# Side-chain replacements in a minibinder for 3-aminobutyryl-CoA ammonia lyase

The target is 3-aminobutyryl-CoA ammonia lyase: MSLVEGFSVTHRRYVPYSHAHYGGNLVDGAYGLGMFGDVATELCIRTDGDEGLFAGYDNVQFLAPLRAGDVVEATATLSRIGTRSRGVTFELRVVCRATPDKGASAAEVLSEPVIATRATGTVVVPQA

The starting binder is: SDEFDEAFRALKAQLRAIQAEINRLRREGPGAEARIRRLQQEQMALKRDFFKKFGFSRYAFMQ

The predicted pose of the binder on its target:
């Protein structure tokens, strides 16, 4: 079973242009936090057989901006196992990014991912 | 029965019922924004009350 510290789930997503703020194609940090909620839900399904209920974050660090056209990976890792709680750490990484100086649809795979957001939080779960 | 587990399951059922109503209102088109906002506030309040009751209320961000 997967209820063990270090178990992780990763979602990969192309960040759509529909989520850009005007000017600069920047995307709110809230977009990444929404991805963290989704990946935590799958993690809890796998560890506990229940979607859980996300209680909140202890810590959120916005380390670099997101842009429309990014391909990102959002990873949730189980870091603490309580009786009815699961501590989770999150990392959002940009792994591909647009290169508009090379063309309107040009993009590259980053040789070194950009860490956009880190967070820690807690999900509550019922007993089986 | 465990009070936490019963409250958790009841809350999930309430949140799903409210979400279904929100989704229905969105399909009906414009003019329901105020009702949707009130339903979203109700979801937030229900979650907040549950977390206060069971000791999880100090976290800054909730889904």
């Amino acid at each position: 079973m997967s209820l063990v510290e270090g178990f992780s789930v990763t979602h990969r997503r192309y960040v759509p242009y529909s989520h850009a703020h005007y000017g600069g194609n920047l995307v709110d940090g809230a977009y990444g936090l929404g991805m963290f909620g989704d990946v935590a839900t799958e993690l809890c399904i796998r560890t506990d057989g229940d979607e859980g209920l996300f209680a909140g974050y202890d810590n959120v660090q916005f380390l670099a901006p997101l842009r429309a056209g990014d391909v990102v990976e959002a990873t949730a890792t189980l870091s603490r196992i309580g009786t009815r709680s699961r501590g989770v750490t999150f990392e959002l990484r940009v792994v591909c990014r647009a290169t508009p100086d090379k063309g309107a649809s040009a993009a590259e795979v980053l040789s070194e991912p950009v860490i956009a957001t880190r967070a820690t939080g807690t999900v509550v779960v019922p007993q089986a | 029965s465990d009070e936490f587990d019963e409250a958790f399951r009841a809350l999930k059922a309430q949140l799903r019922a409210i979400q279904a109503e929100i989704n229905r209102l969105r399909r009906e088109g414009p003019g329901a924004e105020a009702r949707i906002r009130r339903l979203q506030q109700e979801q937030m309040a229900l979650k907040r009350d549950f977390f206060k009751k069971f000791g999880f209320s100090r976290y800054a961000f909730m889904q």

All structures and effects of sequence changes described here are computed predictions, not measurements.

## Y59F and M62A

Does the Y59F, M62A variant show enhanced predicted affinity over the starting binder? No, comparable, so the start remains the incumbent, the design to beat. In the binder's third helix, Phe59 lies against target Ala55, Gly56, Asp58 and Thr122 just as tyrosine does. Binder Ala62, like the methionine it replaces, only grazes the target.

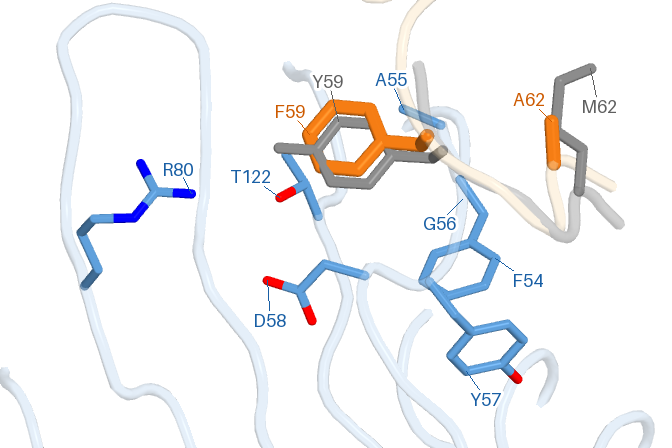
Y59F and M62A near target Ala55, Gly56, Asp58 and Thr122, with old side chains gray, new ones orange and target residues blue. Throughout, dashed lines are the polar contacts of just the one model drawn; the description keeps to bonds found in a majority of the models.

## M62F

Is the effect of M62F on predicted affinity positive, negative or null? Null, and the incumbent stays. Binder Met62 skims target Phe54 and Ala55, whereas phenylalanine reaches target Leu33, Tyr57 and Val60. The contacts do not explain why this hydrophobic packing brings no gain.

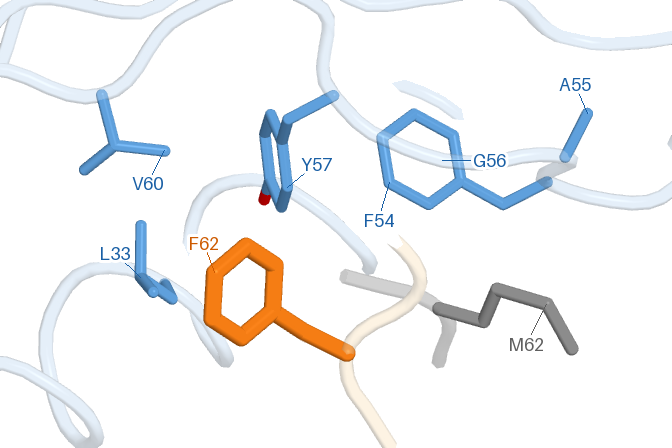
M62F near target Leu33, Tyr57 and Val60.

## F4Q and K12S

Is modelled binding preserved, improved or reduced following F4Q and K12S? Greatly reduced, so neither is kept. In the incumbent's first helix, Phe4 rests on target Arg84 and Val124, while Lys12 forms a salt bridge with target Glu51 and a hydrogen bond to the backbone of target Gly52. The variant cannot be placed reliably, and either replacement could be responsible.

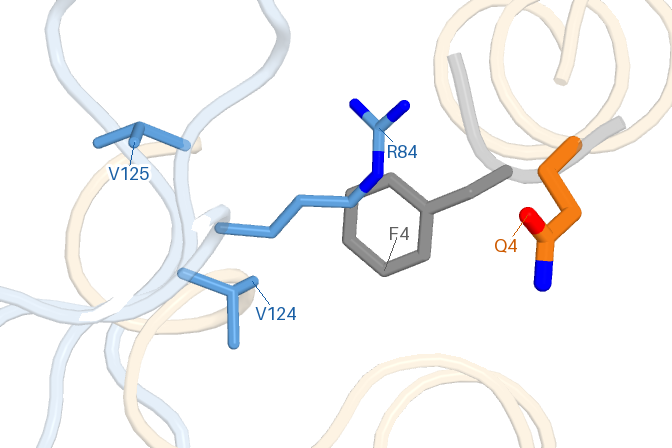
F4Q laid onto the earlier pose, near target Arg84, Val124 and Val125.

## F8Y and F61V

If we swap in F8Y and F61V, is the binder expected to hold on any differently? Yes, it holds on better, and this variant becomes the incumbent. In the first helix, Tyr8 keeps phenylalanine's packing against target Asp50, Gly52, Leu53, Val124 and Pro126, and adds hydrogen bonds to Asp50 and the Gly52 backbone. In the third helix, Val61 gives up a contact with target Tyr57. The new hydroxyl plausibly helps, though it is not tested alone.

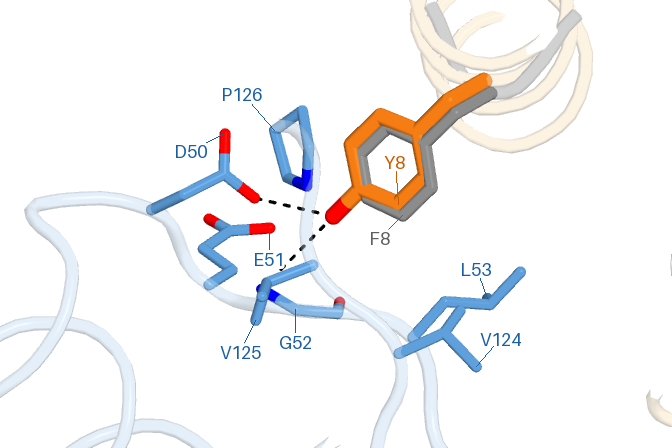
F8Y among target Asp50, Gly52, Leu53, Val124 and Pro126.

## F51L and R58K

Does the F51L, R58K variant show enhanced computed affinity over the incumbent? Yes, enhanced, and both replacements carry forward. In the second helix, the smaller Leu51 keeps target Ala55 but releases target Leu53 and Val124. In the third, binder Lys58 forms a salt bridge with target Asp58, where arginine has no lasting partner. Binder Lys47 also gains a hydrogen bond to the backbone of target Phe54, so polar gains may outweigh lost packing.

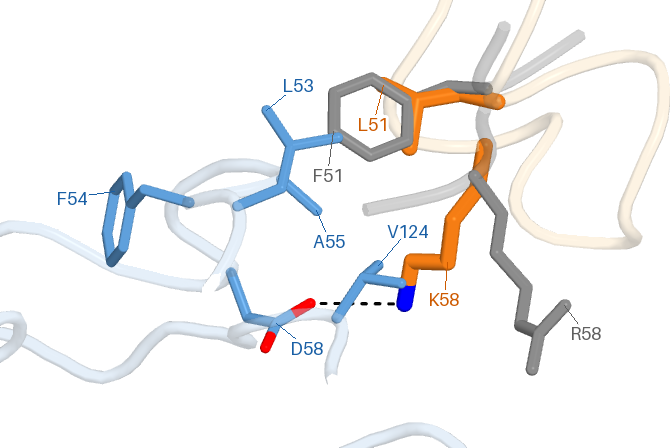
F51L and R58K near target Leu53, Ala55, Asp58 and Val124.

## Y8E and L11K

Is the effect of Y8E with L11K on predicted affinity positive, negative or null? Strongly negative, and the incumbent stands. Binder Tyr8 hydrogen-bonds to target Asp50, and Leu11, a helical turn away, covers target Leu53. The variant has no dependable pose, but an acid beside aspartate and a charge against leucine are both likely mismatches.

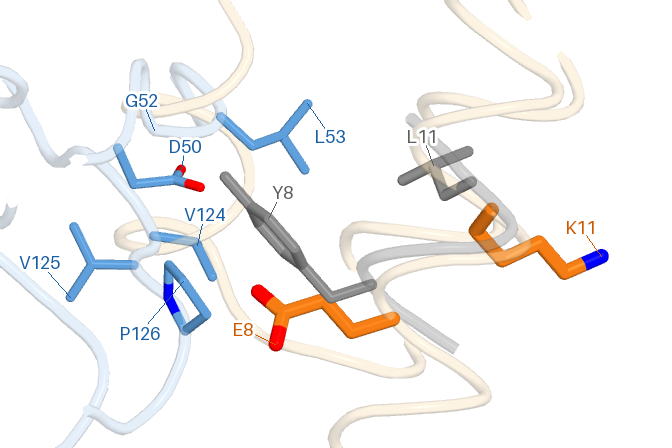
Y8E and L11K laid onto the earlier pose, near target Asp50, Gly52 and Leu53.

## F4V and F50M

Is predicted binding preserved, improved or reduced following F4V and F50M? Sharply reduced, so both are dropped. Binder Val4 still meets target Arg84 but falls short of target Val124. In the second helix, Met50 keeps phenylalanine's contact with target Leu53. Losing either broad ring may matter, and a salt bridge gained between binder Asp5 and target Arg84 does not compensate.

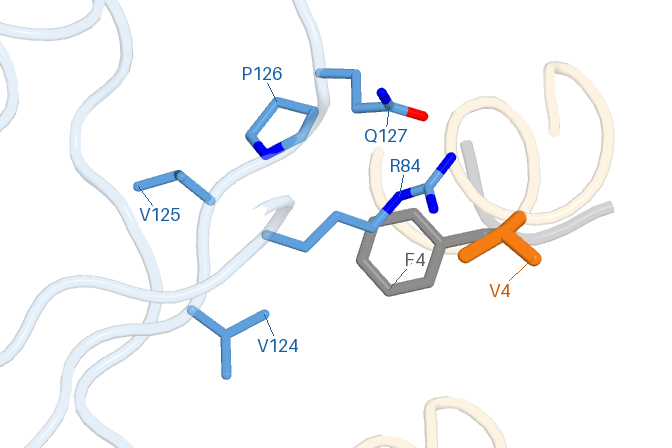
F4V near target Arg84, Val124 and Pro126.

## F50I and M62I

With F50I and M62I, does the modelled binder hold on any differently? Yes, it loses much of its hold, and the incumbent remains. Binder Ile62 makes fuller contact with target Tyr57, but Ile50 now only brushes target Leu53. Binder Lys47 loses its hydrogen bond to the target backbone, and binder Phe56 leaves target Arg84 and Ser85. The ring at position 50 may help seat neighboring contacts.

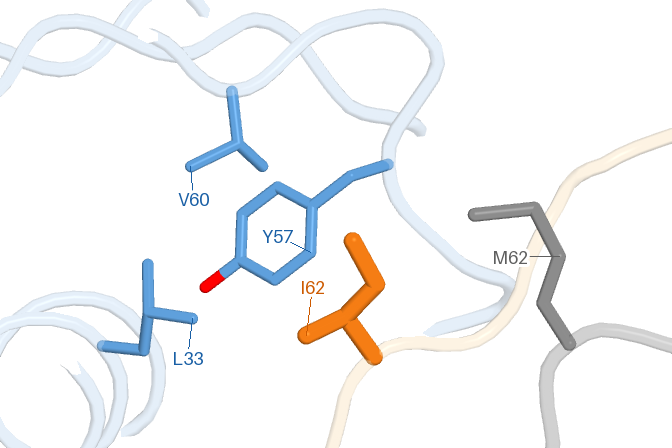
M62I near target Leu33, Tyr57 and Val60, with the old binder laid onto the new pose.

## L15Q and F56R

Does the L15Q, F56R variant show enhanced predicted affinity? No, greatly diminished, and it is set aside. Position 15 in the first helix hardly reaches target Leu53 either way. In the third helix, Phe56 nestles against target Arg84, Ser85 and Val124, whereas Arg56 finds no stable partner, and the binder shifts. A positive charge probably suits this arginine-bordered patch poorly.

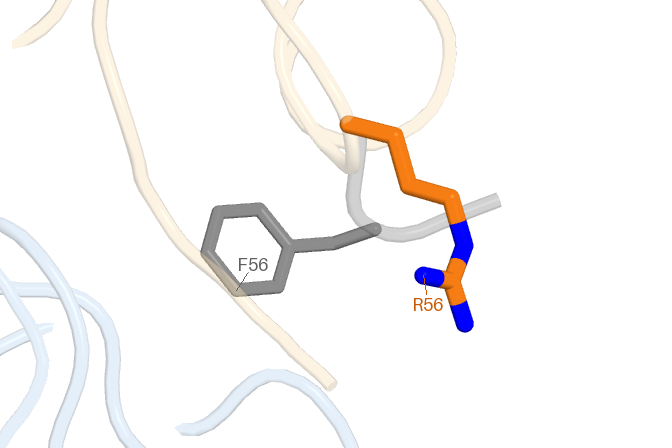
F56R, with the old binder laid onto the new pose and no target residue close enough to draw.

## Y8M and Y59F

Is the computed effect of Y8M and Y59F on affinity positive, negative or null? Strongly negative, so both tyrosines stay. Binder Met8 still packs against the target but loses the hydrogen bonds to target Asp50 and Gly52. Binder Tyr59 by now hydrogen-bonds to target Asp58 and Thr122, and phenylalanine loses both partners. The starting design lacks those bonds, which may explain why it tolerates Y59F, although Y8M could also account for this drop.

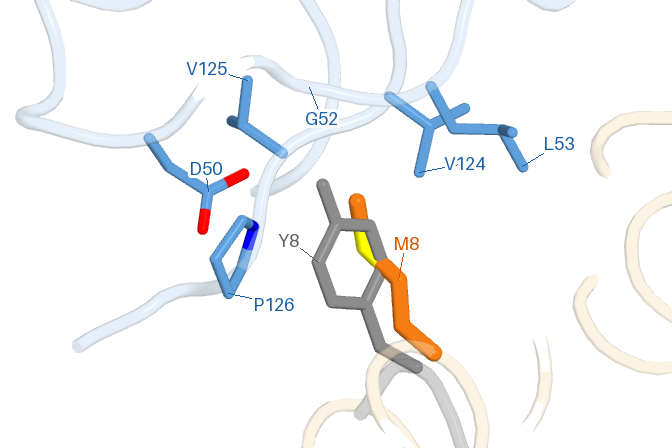
Y8M among target Asp50, Gly52, Leu53 and Pro126.

## F4L and Q63V

Is modelled binding preserved, improved or reduced following F4L and Q63V? Reduced, and neither carries forward. Binder Leu4 keeps target Arg84 but loses target Val124, as valine does. At the binder's tail, Val63 loses glutamine's hydrogen bond to the backbone of target Ala55. Either loss could contribute.

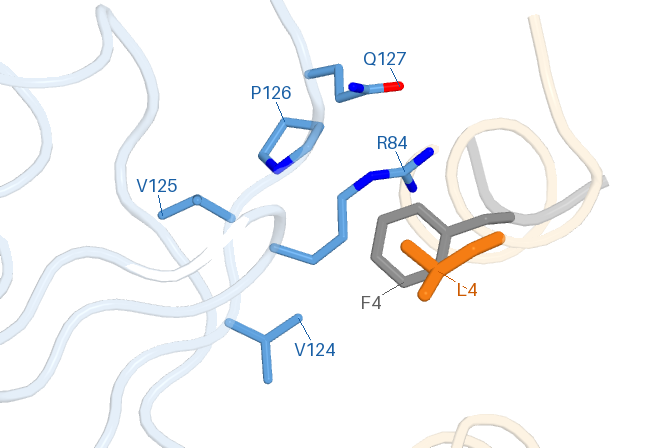
F4L near target Arg84, Val124 and Pro126.

## D5N

If we swap in D5N, is the binder predicted to hold on any differently? Yes, it holds on better, giving a new incumbent. In the first helix, Asn5 retains aspartate's hydrogen bond to the backbone of target Gln127 and adds contact with target Pro126. Binder Phe4 now reaches target Gln127, and binder Tyr8 reaches target Val125. Removing the charge seems to settle the helix against this loop, even though binder Lys12 loses its salt bridge to target Glu51.

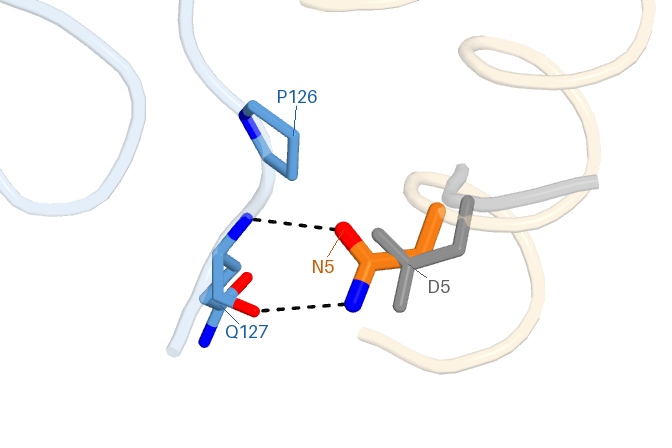
D5N beside target Pro126 and Gln127.

## F4D

Does the F4D variant show enhanced predicted affinity over the incumbent? No, diminished, so Phe4 stays. Aspartate forms a salt bridge with target Arg84 but abandons the ring's contacts with target Val124, Pro126 and Gln127. This lone replacement suggests that covering the patch is worth more than pairing with its charge.

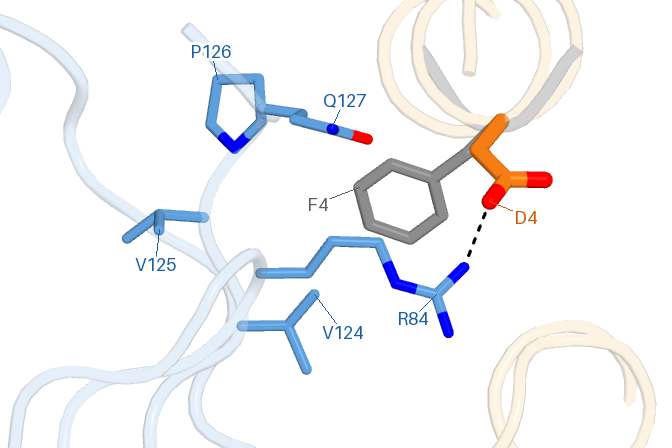
F4D near target Arg84, Val124, Pro126 and Gln127.

## L15V and K47Y

Is the effect of L15V and K47Y on modelled affinity positive, negative or null? Negative, and the incumbent stands. Binder Val15 loses a marginal contact with target Leu53. In the second helix, Tyr47 still leans on that leucine but lacks lysine's hydrogen bond to the backbone of target Phe54, plausibly the greater cost.

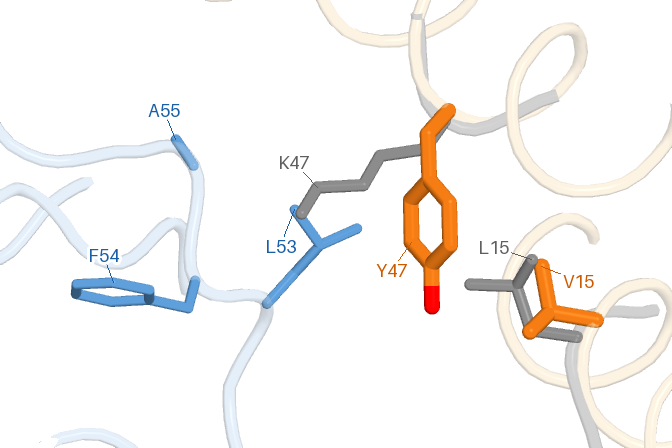
K47Y and L15V near target Leu53, Phe54 and Ala55.

## K12L and Y59G

Is predicted binding preserved, improved or reduced following K12L and Y59G? Greatly reduced, and both are discarded. Binder Leu12 cannot donate lysine's hydrogen bond to the backbone of target Gly52, and binder Tyr8 loses that residue too. Binder Gly59, having no side chain, surrenders all of tyrosine's packing and hydrogen bonds. Both sites may share the blame.

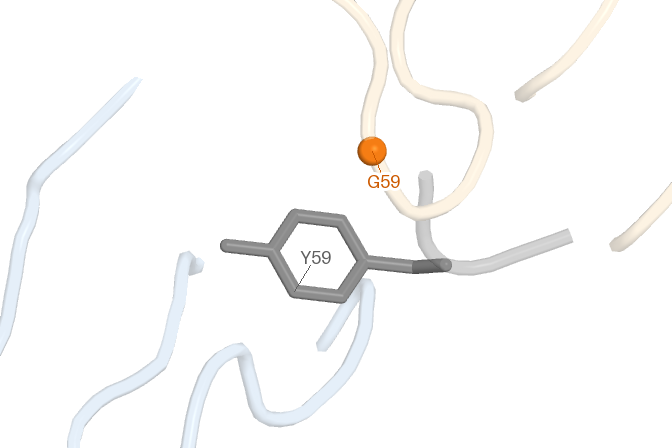
Y59G, with the old binder laid onto the new pose and no target residue close enough to draw.

## L11A and Y59T

With L11A and Y59T, is the binder expected to hold on any differently? Yes, its hold weakens, so the incumbent remains. Binder Ala11 no longer reaches target Leu53, and binder Thr59 loses target Ala55, Gly56, Asp58 and Thr122. Threonine offers a hydroxyl but apparently lacks the reach to use it. The salt bridge from binder Lys12 to target Glu51 returns without rescuing the variant.

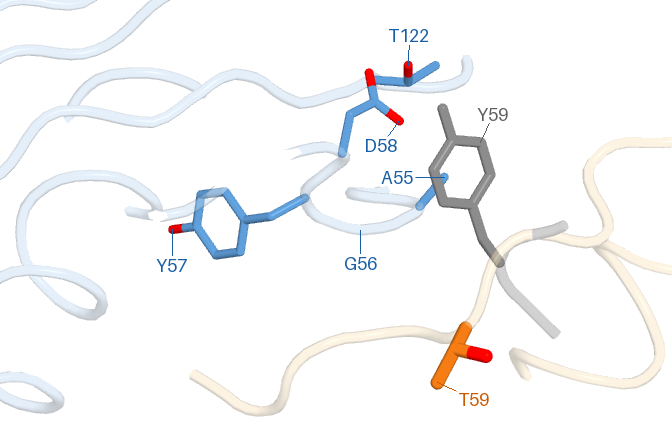
Y59T near target Ala55, Gly56, Asp58 and Thr122.

## R27A

Does the R27A variant show enhanced computed affinity? No, comparable, and it is not adopted. Neither arginine nor alanine at this first-helix position makes lasting contact with the target, which fits the lack of effect.

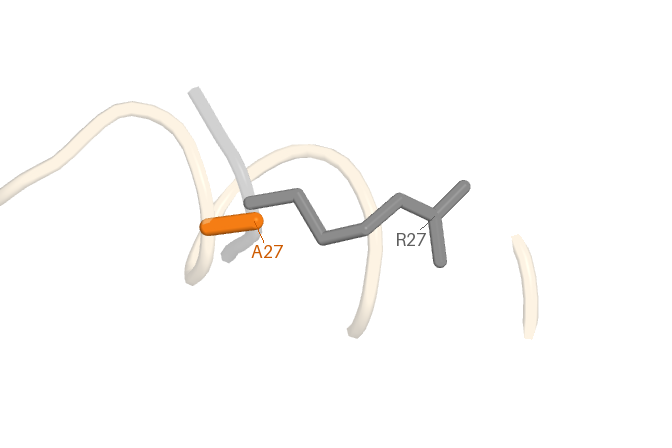
R27A, with no target residue close enough to draw.

## N5K

Is the effect of N5K on predicted affinity positive, negative or null? Negative, so Asn5 stays. Lysine moves the backbone hydrogen bond from target Gln127 to target Ala128 and leaves target Pro126. The loop contacts that binder Phe4 and Tyr8 gain with D5N also vanish, suggesting that a short, neutral side chain fits better.

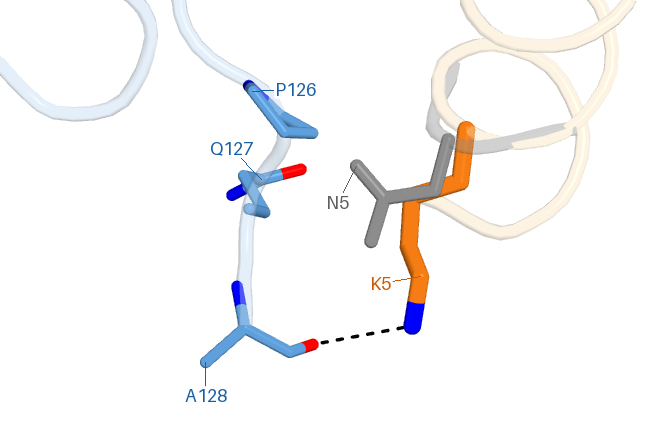
N5K beside target Pro126, Gln127 and Ala128.

## F4W and Y59F

Is modelled binding preserved, improved or reduced following F4W and Y59F? Sharply reduced, and neither is kept. Binder Trp4 covers much the same patch as phenylalanine, trading target Gln127 for Val125. Binder Phe59 loses tyrosine's hydrogen bonds and packing, merely grazing target Asp58, while binder Leu11 parts from target Leu53. The missing hydroxyl, the bulkier ring or both may unsettle the fit.

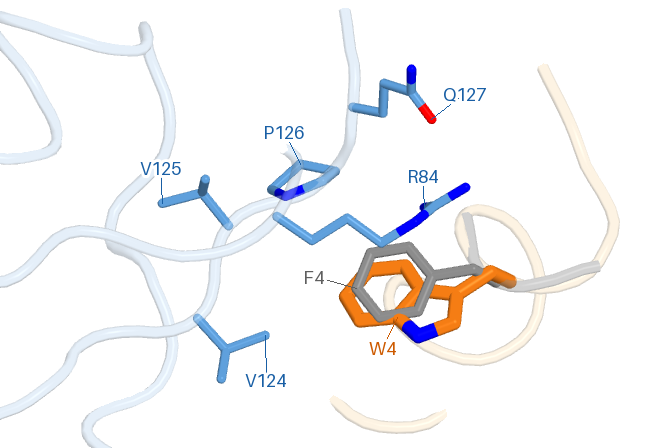
F4W near target Arg84, Val124, Val125 and Pro126.

## What this target wants from a binder

The best design carries D5N, F8Y, F51L, R58K and F61V. It is predicted to bind far better than the start, with a confidently modelled interface.

Its sequence is: SDEFNEAYRALKAQLRAIQAEINRLRREGPGAEARIRRLQQEQMALKRDFLKKFGFSKYAVMQ

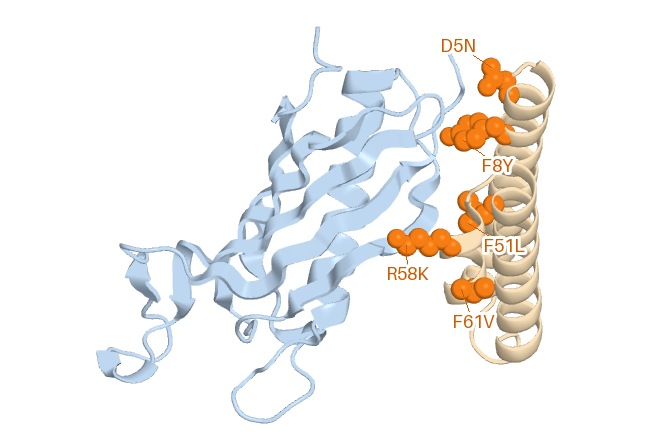
The final complex, with the target pale blue, the binder pale orange and side chains that differ from the start as orange spheres.

Against the target's loops, the predictions favor phenylalanine at binder position 4, spanning target Arg84, Val124, Pro126 and Gln127, and a neutral asparagine at position 5. Single replacements support both choices. The remaining preferences come from paired replacements and are less certain, starting with binder Tyr8, which combines packing with hydrogen bonds to target Asp50 and Gly52.

Along the target's strands, the predictions favor hydrophobic binder Leu11 and Phe50 over target Leu53, binder Leu51 on target Ala55, and binder Phe56 by target Ser85 and Val124. Binder lysines at 12 and 47 supply hydrogen bonds to the target backbone, while binder Lys58 and Tyr59 engage target Asp58, the tyrosine also bonding to target Thr122.

The predictions disfavor shrinking these aromatic anchors, putting charges in place of hydrophobic contacts, and removing hydroxyls that have partners. Extra packing at binder position 62 brings no evident benefit, and a new salt bridge is no guarantee of a better design.